# Designing a minibinder for biotin carboxyl carrier protein

The target is the biotin carboxyl carrier protein of acetyl-CoA carboxylase from Bacillota.

Target sequence: MNIKEIKELVKMLDGTDITEFSMENEGSKVVIKKGISGQMPVIPQMGSYQYPVITQLPASSPTTPQETSSVEDKSEGLGPNQVLIVAPMVGTFYRSSSPEAEPYAQINQMVEAGQVVCIIEAMKLMNEIESEWKGKIVEILVDNAHPVEYGQPLMVLEKV

Starting binder sequence: GHHEAREKARILKRLEAIYKRHQHRLQRKIRRARRRAGGAGPAYFAAKRRLQRKFFKFQVLFKRIIRLVQQ

Predicted starting complex, target first:
């Protein structure tokens, strides 16, 4: 990856998530399309030599979804008014703001819509996760300080 | 050689700063969406989900870039 390509990538990431116009304003047009994670317009430097690095980004092959076979709690086991609170991003799950603080939510606790129930830490910044509904925490599916993936179930909530 | 390793370290540090700026921007946009909706109602959560989905796509791209730089 040469310096020009790195500078373009840095500006792209700074201005937008995906294909935002700031890339096109750079005097040189580098189009980074969403979903091209396997093909950066990288001048063939380091990464060009044969790494199928993409295989790590895609989920496992469809034949081995969550091979962990850890039964994350089966959404199929949800009761009629139960919903999942899922991770909206990748990071590390924490139940509290610090080791000595009380958890944001505990099993059997009633929570309001908009109430913080946990955090996901990414790059040392906390992202508060709110319940969308009023209800009771029925189960907490992830251990404190454990990594989570996008969409991973975190808690089971019984709506009221 | 040695200058290459230093160059990679500088690039990684800049990438970290970019990530944190995107994260702060996400948090600001979420707070603004909450104010515009007048609280934590359905319109707020719909807007929040859209913002978080965009941030996740950024996370995927960012992880790939980090791996390429570290090679």
């Amino acid at each position: 990856m040469n310096i020009k390509e790195i500078k373009e990538l840095v500006k792209m990431l700074d201005g937008t998530d995906i294909t935002e116009f700031s890339m096109e304003n750079e005097g040189s047009k580098v189009v980074i399309k969403k979903g091209i994670s396997g093909q950066m317009p990288v001048i063939p430097q380091m990464g060009s030599y044969q790494y199928p690095v993409i295989t790590q980004l895609p989920a496992s092959s469809p034949t081995t979804p969550q091979e962990t076979s850890s039964v994350e709690d089966k959404s199929e086991g949800l009761g009629p008014n139960q919903v999942l609170i899922v991770a909206p991003m990748v990071g590390t799950f924490y139940r509290s703001s610090s080791p000595e603080a009380e958890p944001y939510a505990q099993i059997n606790q009633m929570v309001e819509a908009g109430q913080v129930v946990c955090i996901i830490e990414a790059m040392k910044l906390m992202n508060e996760i709110e319940s969308e509904w009023k209800g009771k925490i029925v189960e907490i599916l992830v251990d404190n300080a454990h990594p989570v993936e996008y969409g991973q179930p975190l808690m089971v909530l019984e709506k009221v | 050689g040695h200058h290459e390793a230093r160059e990679k370290a500088r690039i990684l540090k800049r990438l970290e700063a970019i990530y944190k700026r995107h994260q702060h921007r996400l948090q600001r946009k979420i707070r603004r969406a909450r104010r515009r909706a007048g609280g934590a109602g359905p319109a707020y959560f719909a807007a929040k989900r859209r913002l978080q989905r965009k941030f996740f796509k950024f996370q995927v791209l960012f992880k790939r870039i980090i791996r390429l730089v570290q090679q």

Every structure and binding outcome here is a computed prediction, and none has been measured in the laboratory.

## Both helices along the target's surface

Does p.Phe45Asn + p.Ile65Tyr hurt or help the starting binder's hold on the target?

Result: It hurts predicted binding badly. On the binder's second helix, Phe45 lies against target Glu130, Ser131 and Glu132, and Ile65 meets target Leu13. The mutant cannot be placed reliably. Asparagine may offer too little surface, or tyrosine may crowd a nonpolar contact, but the two swaps cannot be told apart. The starting binder remains the incumbent, the best design so far and the base for the next mutant.

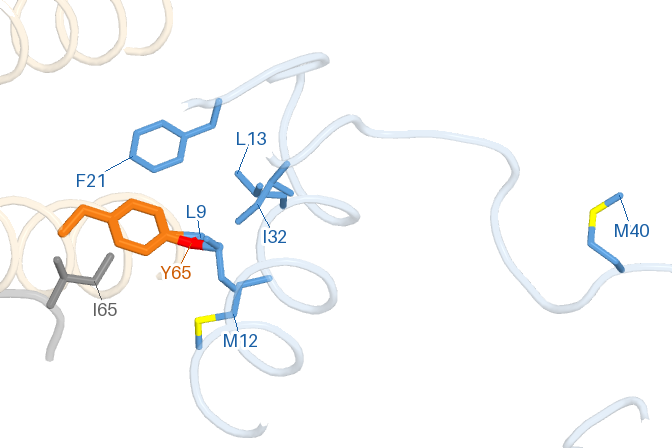
The p.Ile65Tyr swap, with the old side chain gray, the new one orange and target residues, including Leu9, Met12 and Leu13, blue. These views use one predicted model apiece and draw its polar contacts as dashes; the text follows the consensus of the predictions, so the two can differ.

What is the expected binding outcome of p.Gln27Ala?

Result: Probably diminished binding. Gln27, on the binder's first helix, hydrogen bonds to the backbone of target Met126. Alanine has no amide to offer and keeps no lasting contact. Binder Gln23 picks up a bond to target Asn127 as the pose moves, apparently without making up the loss.

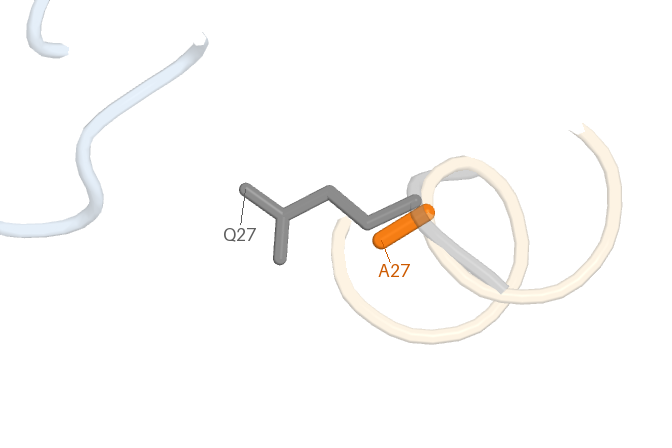
The p.Gln27Ala swap, with the old binder overlaid on the new pose and no target residue near enough to show.

Would the p.Leu26Arg mutant be preferred over the incumbent for engaging the target?

Result: No, the incumbent is predicted to bind far better. Binder Leu26 only grazes target Met89, and arginine finds no stable partner. The binder shifts, gaining some contacts but losing those of its Glu16, Gln23 and His24 with target Met123, Ala122 and Leu125. A long, charged side chain here may disturb how the first helix sits.

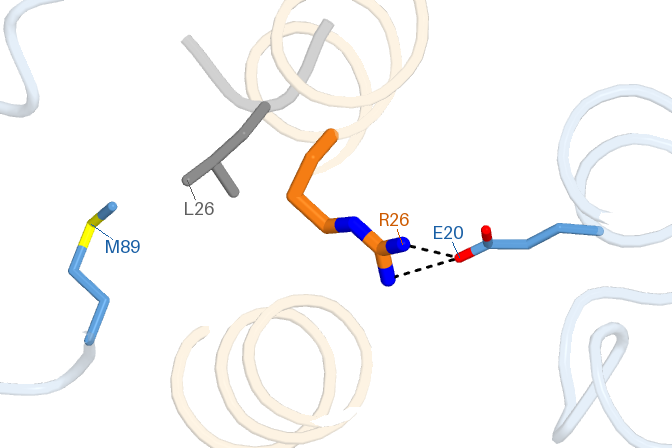
The p.Leu26Arg swap beside target Glu20 and Met89.

Does p.Gln52Ile hurt or help binding to the target?

Result: It hurts severely in the prediction. Gln52, on the binder's second helix, rests on target Pro88, and with isoleucine no dependable complex emerges. The spot may need glutamine's flexibility or polarity, which a branched hydrocarbon lacks.

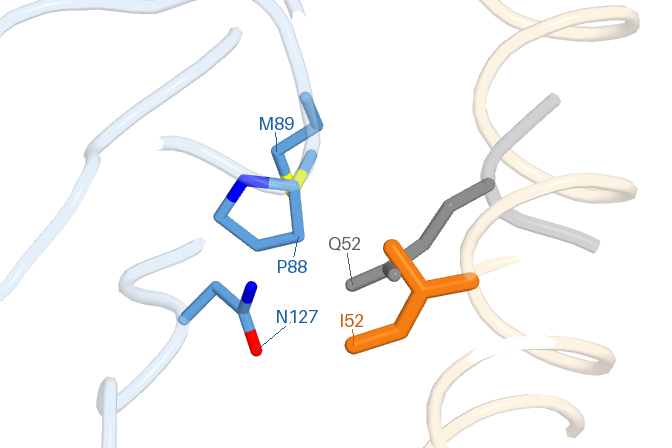
The p.Gln52Ile swap with target Pro88, Met89 and Asn127.

What binding outcome should be expected from p.Glu4Pro + p.Arg34Thr?

Result: Probably much weaker binding. In the incumbent, Glu4 has no consistent partner, while Arg34 forms a salt bridge with target Glu130. The mutant's position on the target is uncertain. Proline can disrupt a helix and threonine is a poor helix former, so either could unsettle the first helix. The pair does not show that the salt bridge is needed.

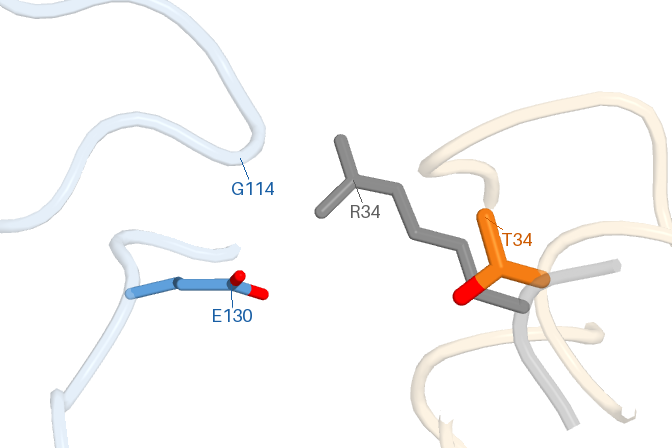
The p.Arg34Thr swap near target Gly114 and Glu130.

## The second helix near target Tyr150 and Leu13

Would p.Phe56Tyr + p.Lys57Arg be favored over the incumbent?

Result: Yes, it is predicted to bind better and becomes the incumbent. Binder Tyr56 sits against target Val90 and Tyr150, as phenylalanine does, and neither side chain at binder position 57 holds a contact. The pose adjusts, bringing binder Ile11 onto target Lys7. Tyrosine keeps the ring and adds a hydroxyl, but the contacts do not reveal which swap matters.

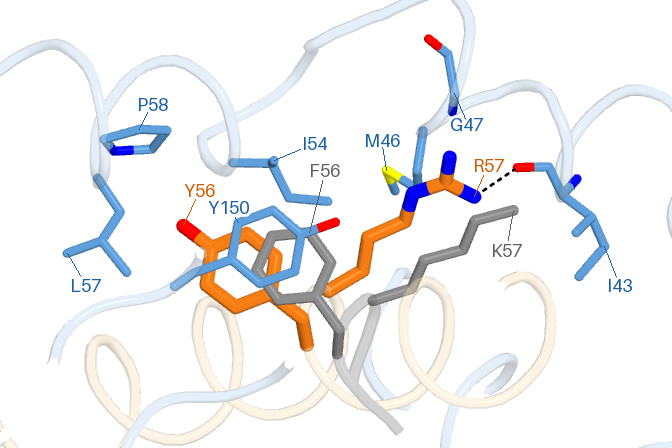
The p.Phe56Tyr + p.Lys57Arg swaps, with target residues including Ile43, Met46, Ile54 and Tyr150.

Is p.Arg53Ile a help or a hindrance to binding?

Result: A hindrance, by prediction. Both side chains merely brush target Tyr150, although the binder moves and its Lys8 leaves target Ile3. A polar residue may suit this lightly engaged position better, but the local contacts do not explain the loss.

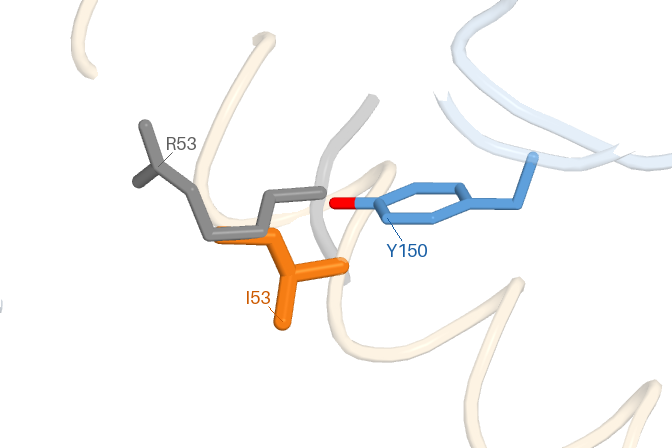
The p.Arg53Ile swap next to target Tyr150.

What is p.Leu61Arg expected to do to binding?

Result: Probably little, so the incumbent stays. Its Leu61 lies against target Phe21, whereas arginine just skims target Leu13. In the altered pose, binder Ile11 reaches target Ile3 and binder Phe62 reaches target Leu13, which may offset the lost nonpolar contact.

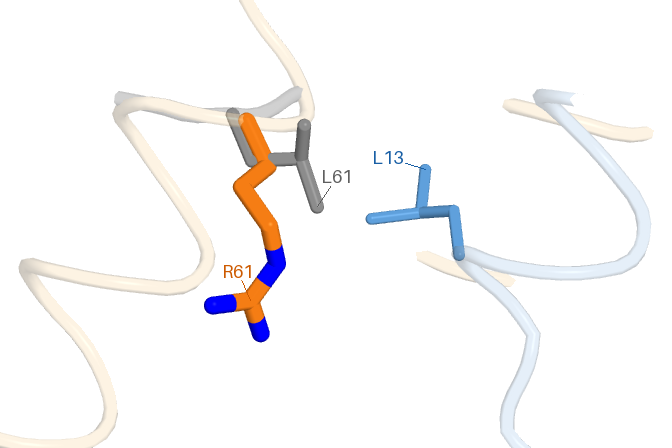
The p.Leu61Arg swap near target Leu13, with the old binder overlaid on the new pose.

## The first helix across the target's strands and helix

Would p.Leu26Phe engage the target better than the incumbent?

Result: No; neither is predicted to bind better. Phenylalanine turns leucine's glancing touch on target Met89 into proper packing. The binder's first helix gains contacts with target Met12 and Glu5 but gives up others with Ile3 and Lys7. Set beside the arginine mutant, this suggests that staying nonpolar matters more than size here.

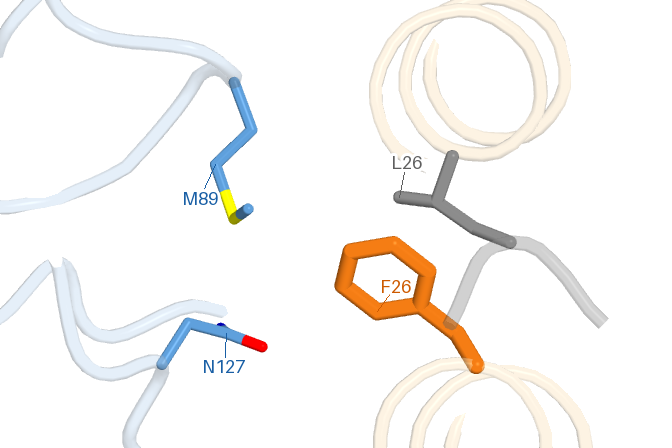
The p.Leu26Phe swap with target Met89 and Asn127.

Does p.Gln23Phe hurt or help the binder's grip?

Result: It helps predicted binding and is carried forward. Binder Gln23 hydrogen bonds to the backbone of target Ala122 and touches Leu125, while phenylalanine spreads across target Leu125, Met126 and Asn127. Binder Tyr19 also reaches target Leu125, and binder Gln27 moves its hydrogen bond to target Asn127. Covering this strand with a broad ring seems to outweigh losing the Ala122 bond and some packing on target Ile3 and Val90.

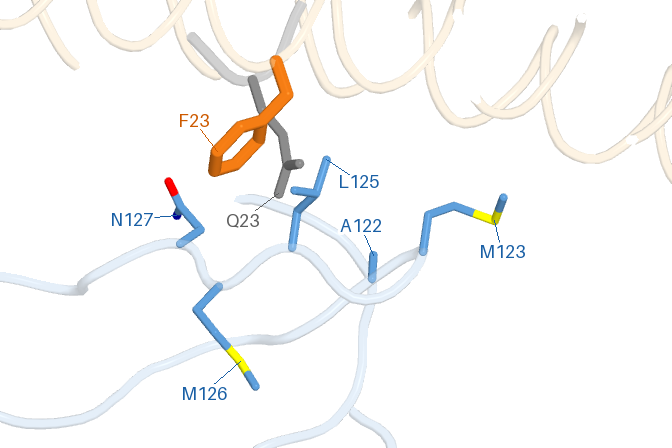
The p.Gln23Phe swap against target Ala122, Met123, Leu125, Met126 and Asn127.

What is the expected effect of p.Arg14Leu?

Result: Probably unchanged binding, and the swap is not kept. Binder Arg14 leans on target Val10, while the shorter leucine makes no persistent contact. Extra hydrophobicity presumably earns nothing unless it reaches the target.

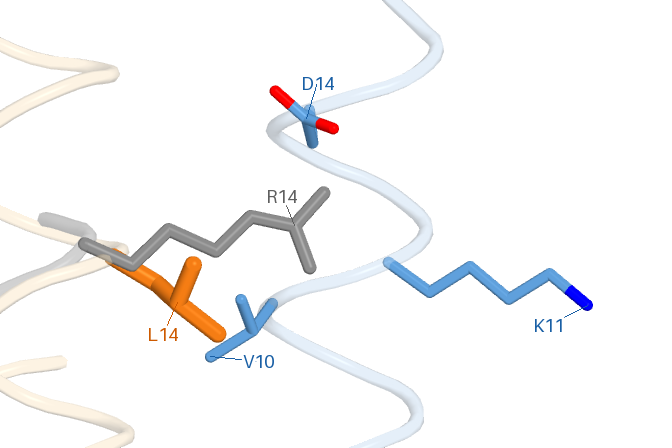
The p.Arg14Leu swap with target Val10, Lys11 and Asp14.

Would the p.Ile11Asp mutant be preferred to the incumbent?

Result: No; their computed binding is similar. Binder Ile11 nestles against target Ile3 and Ile6, a nonpolar patch ill suited to a charge. Aspartate meets target Thr16 instead, and binder Ile18 and Leu61 find target Met12 and Leu9. This region appears able to absorb the swap by rearranging.

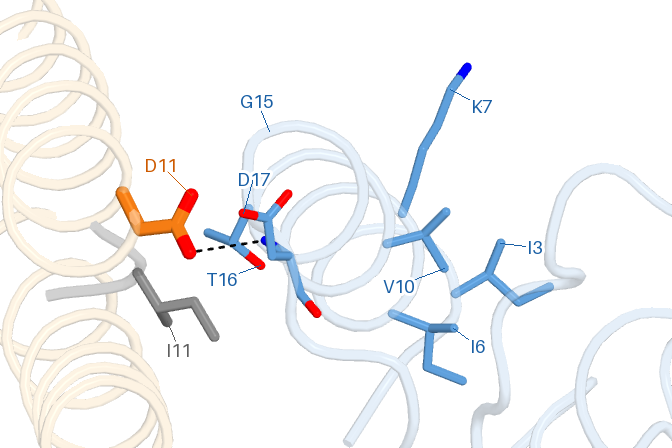
The p.Ile11Asp swap among target residues including Ile3, Ile6 and Thr16.

Does p.Arg34Glu weaken or strengthen binding?

Result: Neither, in the prediction, and arginine stays. Reversing the charge removes this position's salt bridge to target Glu130, while binder Arg57 gains a contact with target Met40. The bridge looks dispensable in this incumbent, so its loss alone is an unlikely explanation for p.Glu4Pro + p.Arg34Thr.

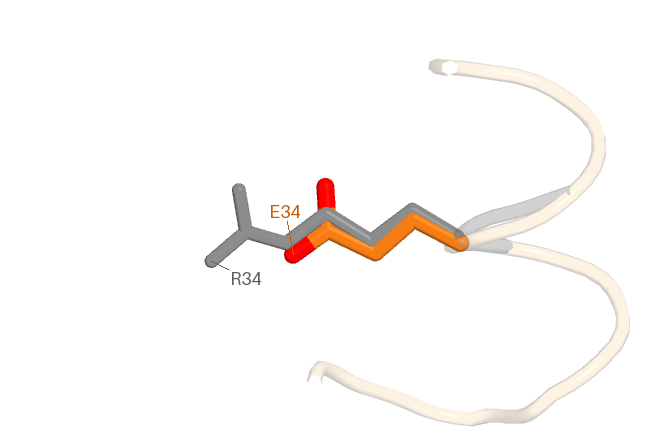
The p.Arg34Glu swap, with the old binder overlaid on the new pose and no target residue within drawing range.

What binding outcome is expected for p.Arg21Asn?

Result: Probably no change, leaving the incumbent in place. Binder Arg21 pairs with target Asp14, and the short, neutral asparagine loses that link. Salt bridges must compete with water, which may be why this one adds little.

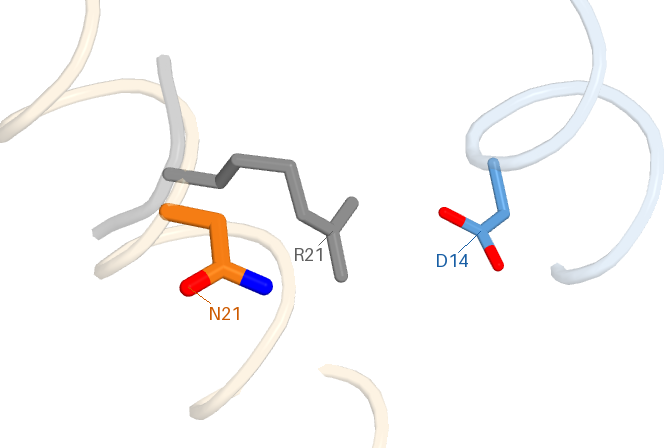
The p.Arg21Asn swap opposite target Asp14.

## The second helix near target Glu132 and Val90

Would p.Phe45Trp be chosen over the incumbent for engaging the target?

Result: No; neither has a predicted edge. Tryptophan preserves the packing on target Glu130, Ser131 and Glu132 and extends to Gly114. Phenylalanine apparently already supplies enough flat surface for this patch.

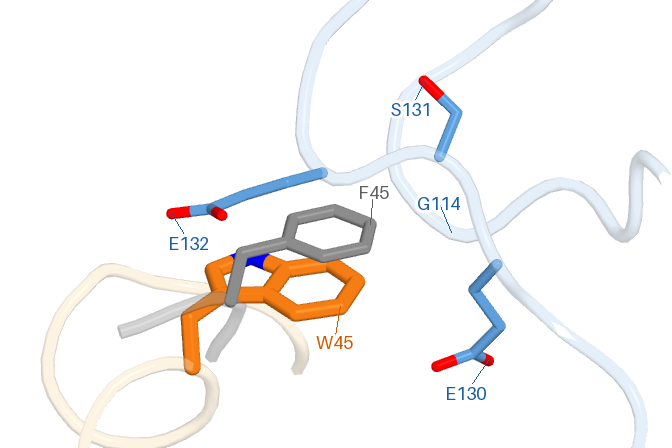
The p.Phe45Trp swap over target Gly114, Glu130, Ser131 and Glu132.

Does p.Lys63Leu + p.Arg64His hurt or help binding?

Result: It helps predicted binding, and both swaps join the incumbent. Binder Lys63 has no regular partner, but leucine settles on target Val90, and binder Gln59 regains its packing there. Binder Arg64 only brushes target Val30, and histidine makes no lasting contact. Nonpolar packing around Val90 is a plausible reason for the gain, though neither swap is tested alone.

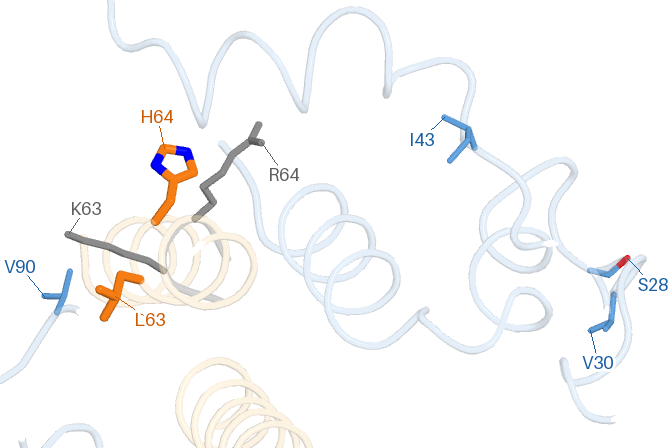
The p.Lys63Leu + p.Arg64His swaps with target Ser28, Val30, Ile43 and Val90.

What is the expected outcome of p.Lys8Arg + p.Arg49Lys?

Result: Probably unchanged binding, so neither swap is kept. Binder Lys49 maintains the salt bridge to target Glu132, suggesting that either positive side chain serves. Binder Arg8 sits more fully on target Ile3 than lysine does, and binder Leu61 reaches target Met23, with no net benefit.

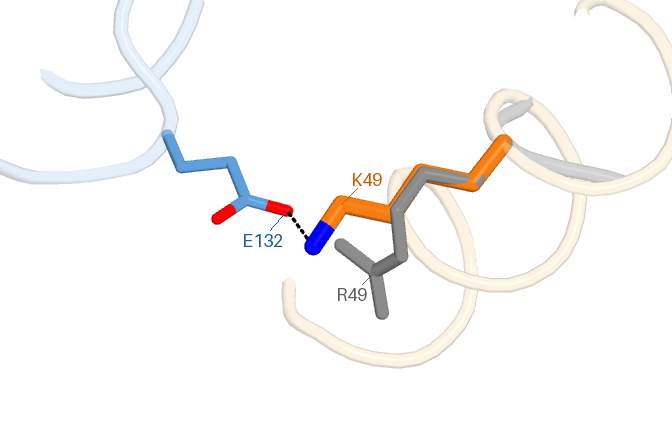
The p.Arg49Lys swap by target Glu132, with the old binder overlaid on the new pose.

Would p.Val60Ala be preferred over the incumbent?

Result: No; the two are modelled to bind about equally. Neither side chain engages the target consistently, so trimming this second-helix position probably removes nothing the interface uses.

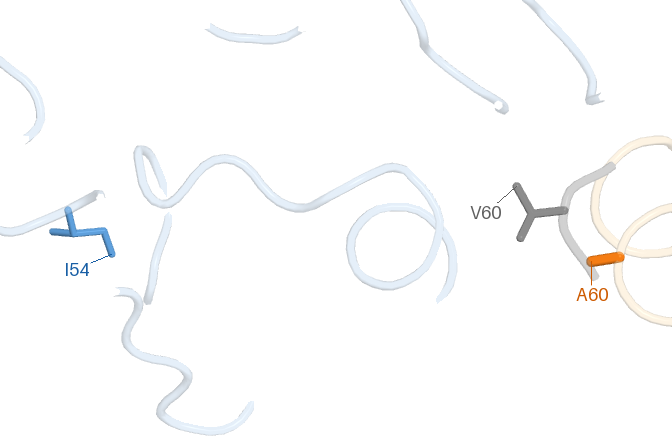
The p.Val60Ala swap near target Ile54.

## The interface as a whole

The best design in the series carries p.Gln23Phe + p.Phe56Tyr + p.Lys57Arg + p.Lys63Leu + p.Arg64His. It is predicted to bind far better than the starting binder, with a confidently modelled interface.

Its sequence: GHHEAREKARILKRLEAIYKRHFHRLQRKIRRARRRAGGAGPAYFAAKRRLQRKFYRFQVLFLHIIRLVQQ

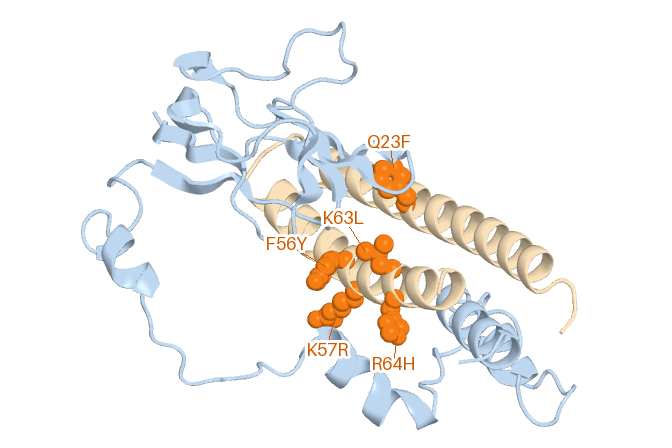
The whole final complex, with the target pale blue, the binder pale orange and side chains that differ from the start as orange spheres.

The predictions favor a binder that covers the target's Leu125 to Asn127 strand and its Pro88 to Val90 loop. On the binder's first helix, that means an aromatic ring at 23, a hydrogen-bonding glutamine at 27 and a nonpolar residue at 26. On the second, they favor keeping Gln52 against target Pro88, Arg53 near target Tyr150 and aromatic rings at 45 and 56. Leucine at 63 suits target Val90, although the evidence for it, as for tyrosine at 56, comes from paired swaps.

Around this core, binder Phe58, Phe62 and Ile65 give target Leu13 nonpolar company, and binder Lys48 and Arg49 pair with target Glu130 and Glu132. Binder positions 11, 14, 21, 34, 60 and 61 each accept a swap with little predicted change, even where a salt bridge is lost.

The predictions argue against arginine at binder position 26, alanine at 27 and isoleucine at 52 or 53. They also disfavor combining Asn45 with Tyr65, or Pro4 with Thr34, in the binder.